# Designing a Minibinder Against a 4-Vinyl Reductase 4VR Domain-Containing Protein

The target is a 4-vinyl reductase 4VR domain-containing protein from the TACK group; the sequence shown may be one domain of it.

Target sequence: MERELRVALNVVLACTFGWWRTIALVASRYGLELFESKEWLEVGRGMGLREARGLSELIQGGRSDVERLTEALRSSHWALLEKIKVDVGDREVRFRVYDCTARRALAKWGLEAYRCVDFTASVIEGFLEGLGIEGRAELVYGPPHPPKGELYCEWSIKLKR

Starting binder, 63 residues: MKSKSEEFLDKMLDFVEELEEESDLEVDPDDPDDEQEKELDKMADKFAEFMFELFKKFFGGKL

A model of the two together, with the target as the first chain:
């Protein structure tokens, strides 16, 4: 059990690195414009939706939408792969990413022009849908701005209810 | 009827499951040694090769 979990986590980590290498290969051969397409952003939305649906099954009943979102983010792939902080406000969840593997990979490959935040916004939208939460993600800090210390990006996720 | 994006995700996740079933990769992600980094890099390359072909299949009509 524990060994199998470690192998699965290491595979996910390797696939995360491979993901950014794929972005680099496509960008090198075909440019970055394909990643602006609606169809590509829908891939991001689908990823968030599927992850959040799975996480929703693990969350205890009787929790508010803010609490459910917070718990889901703290159990997400971001929590696994990055250093994150999630803070709860009134109908708002503040999501901060420190020491971001995506930003480090993009810098390594000279791809800072890739707008990772557009894809991430779509992932967060899918995440909200998978939890059945009405809301909107708004970028507070991130690309094209350089990291602020260890802070790579920050999101304000405002819930409608 | 699955969209193009949904089918892309299905195939990507199927491949990740295949990698999990085949792999015995044991790495301390916080402090990997040089051999462990090579093993992670090899798997990352294998994933990237698969994903590049998948990308061409589903999005290559503009390429």
């Amino acid at each position: 059990m524990e060994r199998e979990l470690r192998v699965a986590l290491n595979v996910v980590l390797a696939c995360t690195f491979g993901w950014w290498r794929t972005i680099a290969l496509v960008a090198s051969r075909y440019g970055l414009e394909l990643f602006e397409s609606k169809e590509w952003l829908e891939v991001g939305r689908g990823m968030g939706l599927r992850e959040a649906r799975g996480l929703s099954e693990l969350i205890q009943g009787g929790r508010s939408d803010v609490e459910r979102l917070t718990e889901a983010l703290r159990s997400s792939h971001w929590a696994l792969l990055e250093k994150i902080k999630v803070d709860v406000g009134d109908r708002e969840v503040r999501f901060r990413v420190y020491d971001c593997t995506a930003r480090r990979a993009l810098a390594k490959w000279g791809l800072e022009a890739y707008r990772c935040v557009d894809f991430t916004a779509s992932v967060i939208e899918g995440f909200l849908e998978g939890l059945g939460i009405e809301g909107r993600a708004e970028l507070v800090y991130g690309p094209p701005h350089p990291p602020k210390g260890e802070l790579y990006c920050e999101w304000s996720i405002k819930l409608k209810r | 009827m699955k969209s193009k994006s949904e089918e892309f995700l299905d195939k990507m996740l199927d491949f990740v499951e295949e990698l999990e079933e085949e792999s015995d990769l044991e790495v301390d992600p916080d402090d990997p040694d040089d051999e462990q980094e090579k093993e992670l890099d090899k798997m990352a390359d294998k994933f990237a090769e698969f994903m590049f072909e998948l990308f061409k299949k589903f999005f290559g009509g503009k390429l």

The structures and the binding outcomes described here are all computed from models of the target and binder together; none has been measured.

1. The first mutant changes three residues on the binder's second helix: Leu40 to Tyr, Met51 to Ser and Phe59 to Trp. Together they are predicted to be harmful, so the parent sequence, here the starting design, stays in place. In the parent, Leu40 rests against target Ala14, Met51 against target Thr22, and Phe59 against target Glu39, Trp40 and Val43. Tyr40 keeps Ala14 and adds Leu13, and Ser51 hydrogen-bonds to Thr22. Trp59 hydrogen-bonds to Glu39 and reaches Leu34, but gives up Trp40 and Val43. That lost hydrophobic contact may contribute to the result, though the three mutations can't be separated.

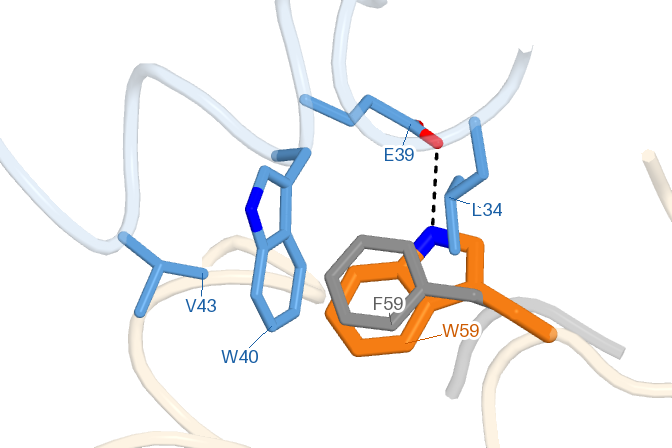
Close-up of the Phe59 to Trp mutation with target residues Leu34, Glu39, Trp40 and Val43; the old side chain is gray, the new one orange and the target's residues blue. The close-ups each come from a single predicted structure, whose polar contacts are dashed; the text goes by what most predictions agree on, which may be fewer bonds.

2. The next mutant carries Glu20 to Ile, on the first helix, and Leu25 to Met, in the loop between the helices. The pair is predicted to be helpful and becomes the new parent sequence. Residue 20 faces target Ala8 and Val11 both before and after. Met25 still sits against target Asn10 and now also touches Val11, while the backbone hydrogen bond from residue 25 to Asn10 is no longer seen. A likely reason for the gain is that Ile suits these two nonpolar neighbors better than a charged Glu does, but Met25 may share the credit.

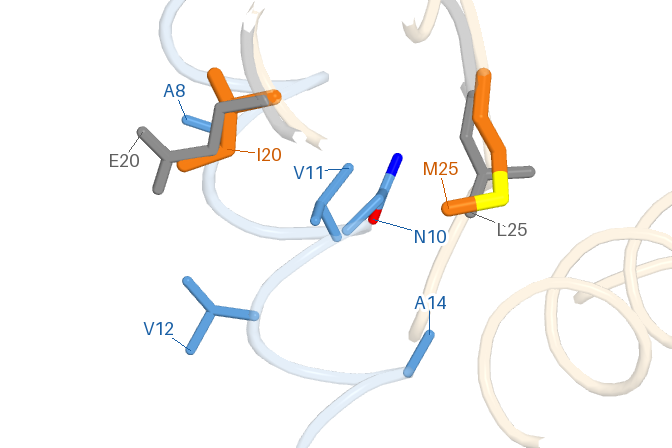
Close-up of the Glu20 to Ile and Leu25 to Met mutations with target residues Ala8, Asn10, Val11, Val12 and Ala14.

3. Here a single mutation, Glu6 to Met, alters the first helix. It is predicted to be harmless, with binding about level with the parent sequence, which is kept. Glu6 makes only slight contact with target Arg50, whereas Met6 lies against target Glu42 and Gly46. Elsewhere, binder Phe52 gains contact with target Tyr30, while Leu9 loses Val43 and Lys56 loses Tyr30. The added contact at Met6 is perhaps offset by these losses and by the removal of a negative charge near Arg50.

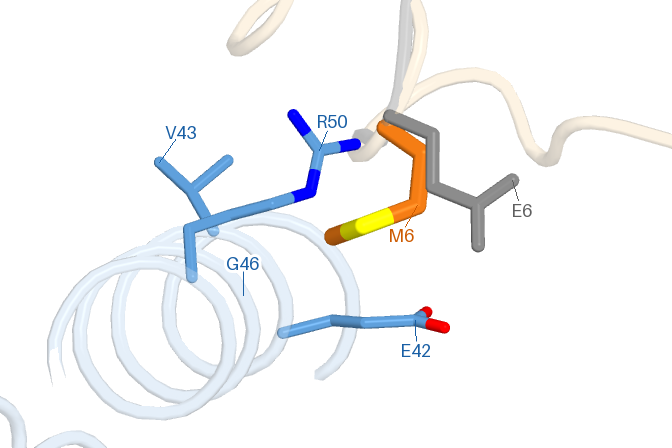
Close-up of the Glu6 to Met mutation with target residues Glu42, Val43, Gly46 and Arg50.

4. This mutant combines Leu9 to Tyr on the first helix with Lys62 to Arg near the end of the second. No real change in binding is predicted, and the parent sequence remains. Leu9 touches target Val43, Gly46, Met47 and Arg50; Tyr9 holds on to only Met47 and Arg50. At position 62, Lys forms a salt bridge with target Glu39, and Arg keeps it while also reaching Leu34. Since Lys and Arg carry the same positive charge, the preserved salt bridge is unsurprising, and Arg62's extra contact may make up for what Tyr9 loses.

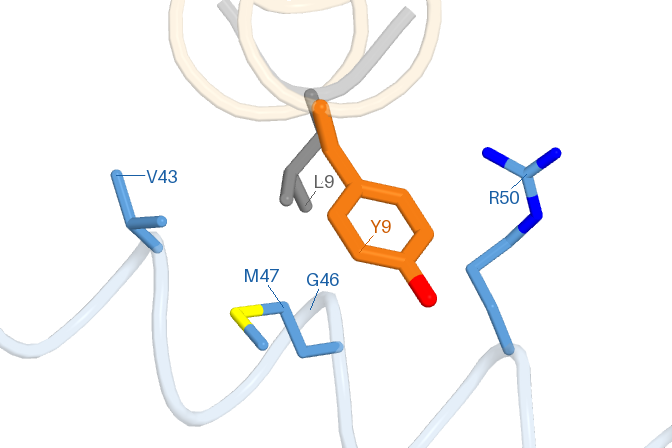
Close-up of the Leu9 to Tyr mutation with target residues Val43, Gly46, Met47 and Arg50.

5. Two mutations come next: Glu26 to Asp in the loop and Lys62 to Leu on the second helix. The mutant shows a predicted gain and replaces the parent sequence. Glu26 has a salt bridge with target Arg3; Asp26 has one with Arg3 and another with Arg6. Lys62 gives up its salt bridge with target Glu39, and Leu62 instead rests against Leu34 and Glu39. The loop's backbone hydrogen bond from Met25 to target Asn10 also returns, although Ser5 loses its hydrogen bond to the backbone of Glu39. An acidic residue matched to two arginines plausibly helps, but the contribution of Leu62 isn't isolated.

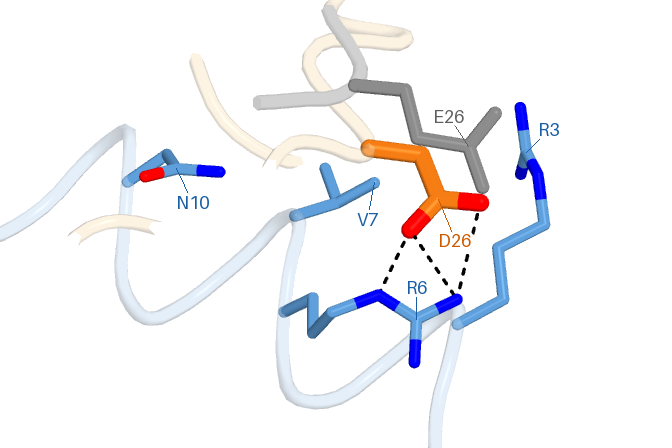
Close-up of the Glu26 to Asp mutation with target residues Arg3, Arg6, Val7 and Asn10.

6. All three mutations in this mutant lie on the second helix: Leu40 to Phe, Phe55 to Ile and Lys56 to Glu. As a set they are predicted to be helpful, and they are carried forward. Leu40 touches only target Asn10, while Phe40 reaches Leu13, Ala14 and Phe17. Ile55 is smaller than Phe55 and keeps Val26 and Trp40 but drops Leu34 and Phe35. Glu56 hydrogen-bonds to target Tyr30, which Lys56 only grazes. The larger hydrophobic surface at position 40 is one probable source of the gain; the trial can't show how much each mutation adds.

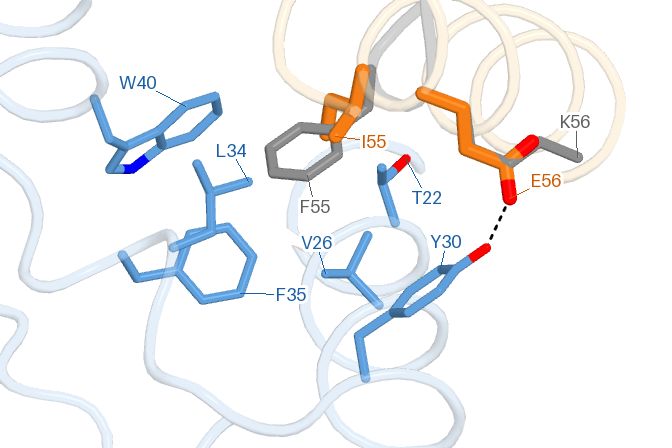
Close-up of the Phe55 to Ile and Lys56 to Glu mutations with target residues Thr22, Val26, Tyr30, Leu34, Phe35 and Trp40.

7. On the first helix, this mutant has Phe8 to Tyr and Ile20 to Leu. The pair is predicted to be harmless, and the parent sequence carries on. Tyr8 keeps the contacts of Phe8 with target Trp40 and Val43 and adds Trp19. Leu20 meets the same Ala8 and Val11 as Ile20. Farther away, Asp41 and Glu56 gain salt bridges with target Lys108 and Arg29, while Met51 loses Trp19. Both swaps are close in size and keep their main neighbors, which probably explains the small effect.

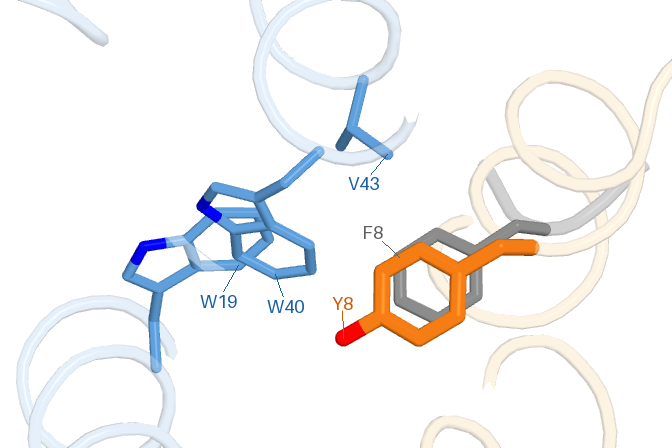
Close-up of the Phe8 to Tyr mutation with target residues Trp19, Trp40 and Val43.

8. A lone mutation in the loop, Val27 to Phe, is tested here. It is predicted to be helpful, and the mutant becomes the parent sequence. In both versions the backbone of residue 27 hydrogen-bonds to target Asn10. Phe27 adds side-chain contact with Asn10, and nearby Pro29 now touches target Leu13. Because nothing else changes, the predicted gain belongs to this mutation, likely through the larger surface that Phe offers.

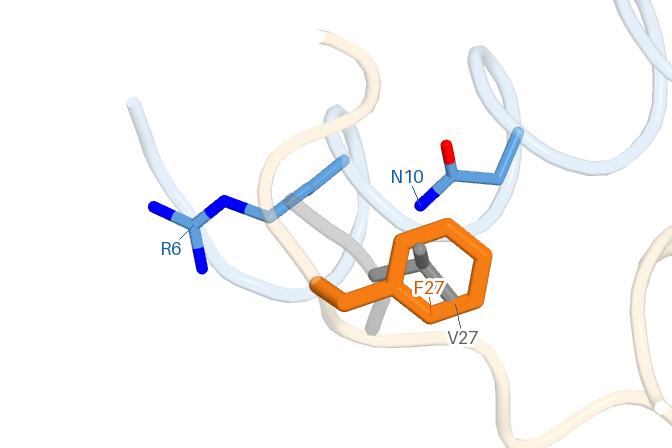
Close-up of the Val27 to Phe mutation with target residues Arg6 and Asn10.

9. The second helix now receives Ala44 to Ser and Leu62 to Lys. Predicted binding stays about the same, so the parent sequence is retained. Ala44 sits against target Phe17. Ser44 loses that contact, but its side chain hydrogen-bonds to the backbone of Ala14 and Gly18. Lys62 keeps Leu62's contacts with target Leu34 and Glu39 and adds a salt bridge with Glu39. The new polar contacts may simply balance the lost nonpolar ones.

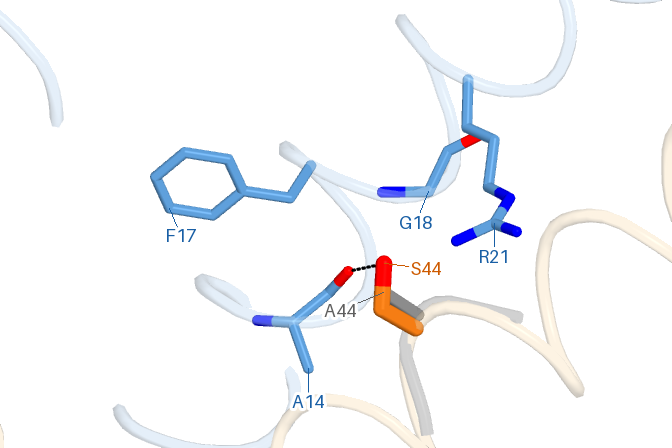
Close-up of the Ala44 to Ser mutation with target residues Ala14, Phe17, Gly18 and Arg21.

10. This mutant pairs Asp28 to Gln in the loop with Ile55 to Val on the second helix. The combination is predicted to be harmful, and the parent sequence is kept. Asp28 has slight contact with target Arg6, and Gln28 has no lasting contact with the target. Val55 retains Val26 but loses Trp40. Neighboring Asp26, though not mutated, loses its salt bridges with target Arg3 and Arg6. Removing a negative charge near these arginines may be part of the cause, but the shorter Val55 could be too.

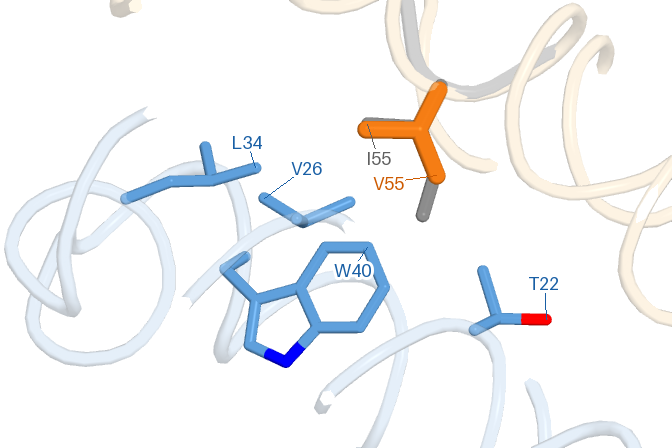
Close-up of the Ile55 to Val mutation with target residues Thr22, Val26, Leu34 and Trp40.

11. Ile20 to Met on the first helix is combined with Asp41 to Asn on the second. Together they are predicted to be harmless, leaving the parent sequence unchanged. Met20 touches target Ala8 and Val11, just as Ile20 does. Neither Asp41 nor Asn41 has a lasting contact with the target. One nonpolar side chain replacing another against the same two neighbors is a reasonable explanation for so little change.

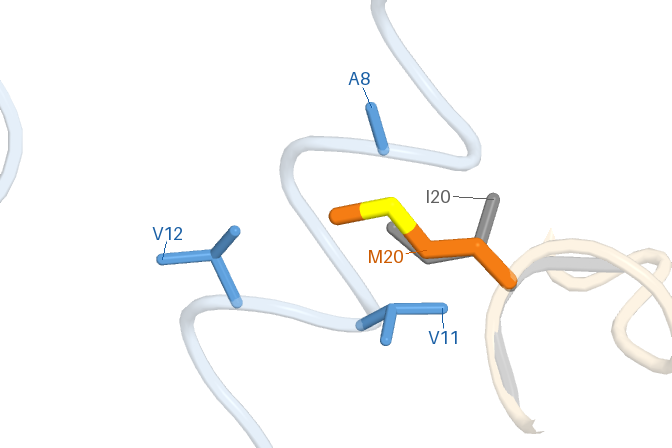
Close-up of the Ile20 to Met mutation with target residues Ala8, Val11 and Val12.

12. At the binder's last residue, the mutation is Leu63 to Phe. The model predicts neither a clear gain nor a clear loss, and the parent sequence stands. Leu63 lies against target Tyr30 and Leu34; Phe63 keeps both and adds Val26. The contacts alone would suggest a benefit, so they don't explain why none is predicted.

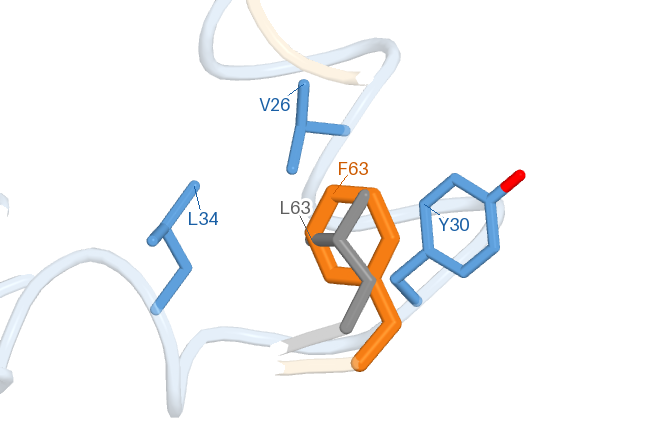
Close-up of the Leu63 to Phe mutation with target residues Val26, Tyr30 and Leu34.

13. Ser23 to Ala is a small change at the start of the loop. It is predicted to be harmless, and the parent sequence remains. Both side chains make only slight contact with target Val7 and Val11. With two small residues in the same lightly used spot, little effect is to be expected.

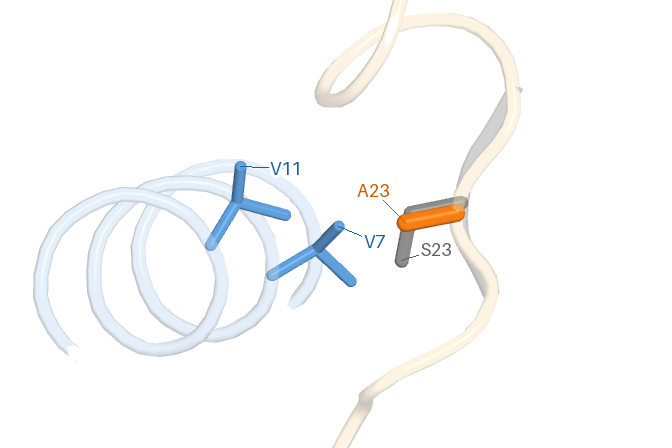
Close-up of the Ser23 to Ala mutation with target residues Val7 and Val11.

14. Asp41 to Asn, on the second helix, now appears by itself. Binding is again predicted to be about level with the parent sequence, which is not replaced. Neither residue settles against the target, so losing the negative charge here probably matters little.

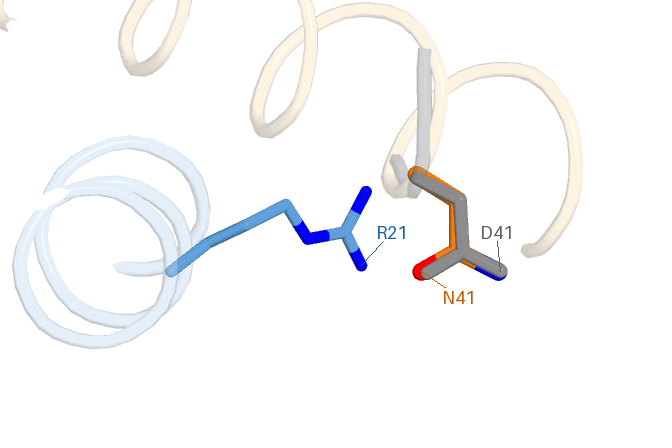
Close-up of the Asp41 to Asn mutation with target residue Arg21.

15. Two neighboring positions on the second helix change together: Phe40 to Gln and Ala44 to Phe. The result is a predicted loss, and the parent sequence is kept. Phe40 rests against target Leu13 and Ala14, while Gln40 only brushes Asn10 and Ala14. Phe44 makes more contacts than Ala44, adding Gly18, Arg21 and Trp109 to Phe17. More contact at position 44 therefore doesn't rescue the mutant. Placing a polar side chain beside nonpolar Leu13 and Ala14 may be costly, but a poorly tolerated Phe44 is also possible.

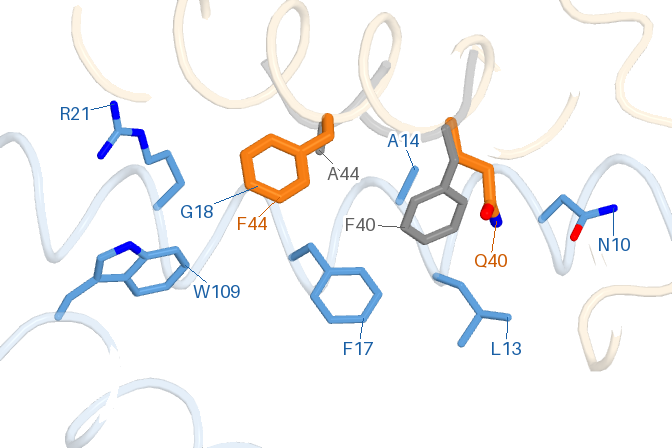
Close-up of the Phe40 to Gln and Ala44 to Phe mutations with target residues Asn10, Leu13, Ala14, Phe17, Gly18, Arg21 and Trp109.

16. A single mutation, Phe52 to Val, shortens a side chain on the second helix. It is predicted to be harmless, though no better than the parent sequence, which stays. Phe52 touches target Leu25, Val26 and Tyr30. Val52 keeps Leu25, gains Thr22 and loses the other two. Glu56 also forms a salt bridge with target Arg29, which may help offset the smaller nonpolar surface.

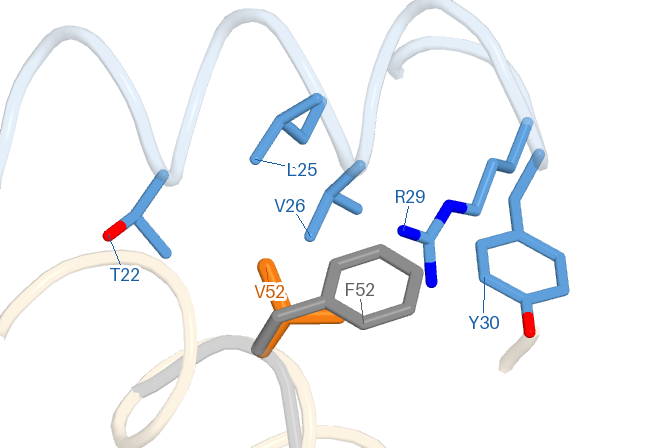
Close-up of the Phe52 to Val mutation with target residues Thr22, Leu25, Val26, Arg29 and Tyr30.

17. The first helix takes two mutations, Leu9 to Ile and Ile20 to Tyr. Predicted binding hardly moves, and the parent sequence is retained. Ile9 keeps target Val43, Gly46 and Met47 but loses Arg50. Tyr20 keeps Ala8 and Val11 and adds Val7. Met12, Val16 and Pro29 each pick up a target contact, while Glu6 loses its backbone hydrogen bond to Arg50. These gains and losses may roughly cancel.

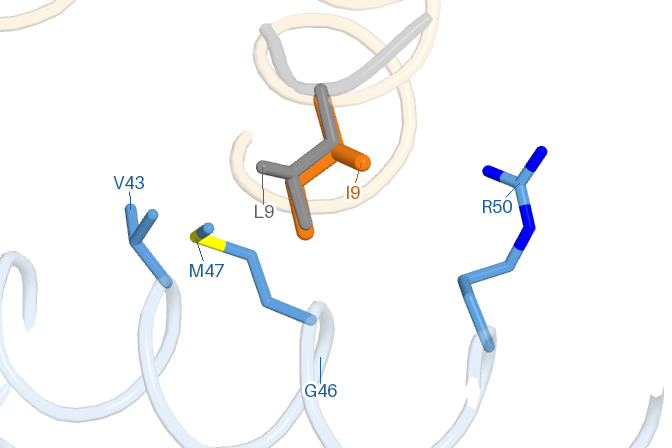
Close-up of the Leu9 to Ile mutation with target residues Val43, Gly46, Met47 and Arg50.

18. This mutant joins Asp24 to His in the loop with Phe47 to His on the second helix. The two are predicted to be harmless together, and the parent sequence is not replaced. At position 24, both residues only skim target Arg3 and Val7. His47 keeps Phe47's contacts with target Cys15, Gly18 and Trp19, and its side chain adds a hydrogen bond to the backbone of Cys15. Asp26, however, loses its salt bridge with Arg6. His is aromatic like Phe, which may be why it fits among the same neighbors.

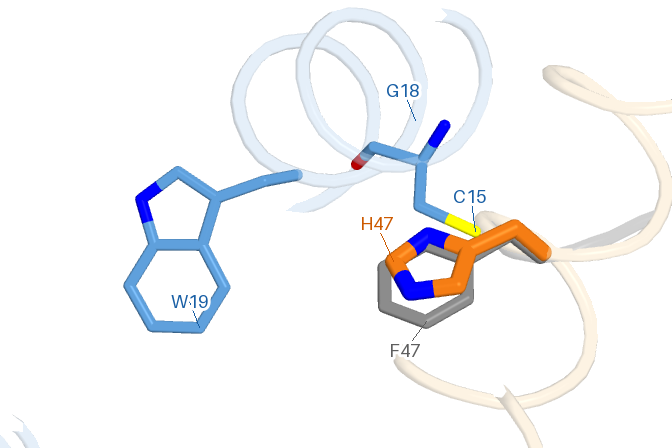
Close-up of the Phe47 to His mutation with target residues Cys15, Gly18 and Trp19.

The best design overall is the Val27 to Phe mutant from paragraph 8. It differs from the starting design by Glu20 to Ile, Leu25 to Met, Glu26 to Asp, Val27 to Phe, Leu40 to Phe, Phe55 to Ile, Lys56 to Glu and Lys62 to Leu. Its predicted binding is far better than that of the start, and its modeled interface is confident.

Final binder sequence: MKSKSEEFLDKMLDFVEELIEESDMDFDPDDPDDEQEKEFDKMADKFAEFMFELIEKFFGGLL

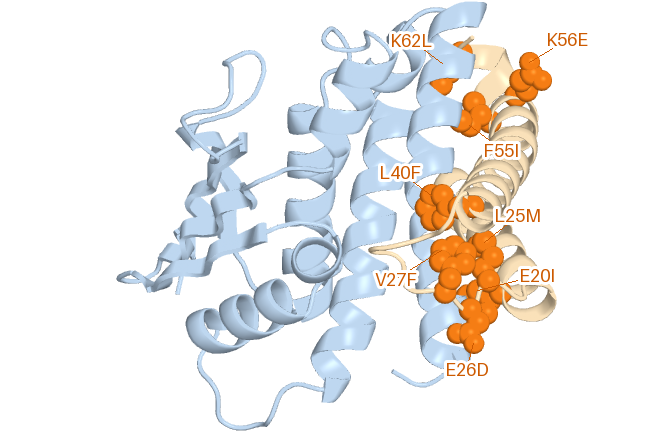
The whole final complex, with the target in pale blue, the binder in pale orange and the side chains that differ from the start as orange spheres.

## What this target favors in a binder

The predictions favor a largely hydrophobic interface with acidic residues placed near the target's arginines. On the first helix, position 20 faces target Ala8 and Val11. Ile arrives there in a helpful pair, and Leu, Met and Tyr each appear in harmless pairs, so the site seems to accept several nonpolar or aromatic side chains. Positions 8 and 9 also tolerate the changes tried, all of which keep a sizeable hydrophobic or aromatic residue.

In the loop, Phe27 against target Asn10 has the clearest support, because it is helpful on its own. Asp26 is worth keeping for its salt bridges with target Arg3 and Arg6, although it was introduced together with Leu62. Asp28 is best left alone as well: its loss features in a harmful pair, alongside Val55.

On the second helix, position 40 appears to want a large nonpolar side chain near target Leu13 and Ala14. Phe enters in a helpful set, while Tyr and Gln occur in harmful ones, always with other mutations. Ile55, beside target Val26 and Trp40, and Glu56, beside Tyr30, belong to that same helpful set. Position 44 is safest small: Ala is the parent residue and Ser is harmless alongside Lys62, whereas Phe appears in a harmful pair. Position 62 is flexible, with Lys, Arg and Leu all workable near target Leu34 and Glu39. Phe59 should probably stay, since Trp there loses Trp40 and Val43 in a harmful triple.

Contact alone is a poor guide. Phe63 gains a contact without a predicted benefit, and Val52 loses two without a predicted penalty. The predictions advise against polar residues at position 40, bulk at position 44 and the loss of acidic residues near Arg3 and Arg6, but each of these cautions rests on combined mutations and would be worth testing one change at a time.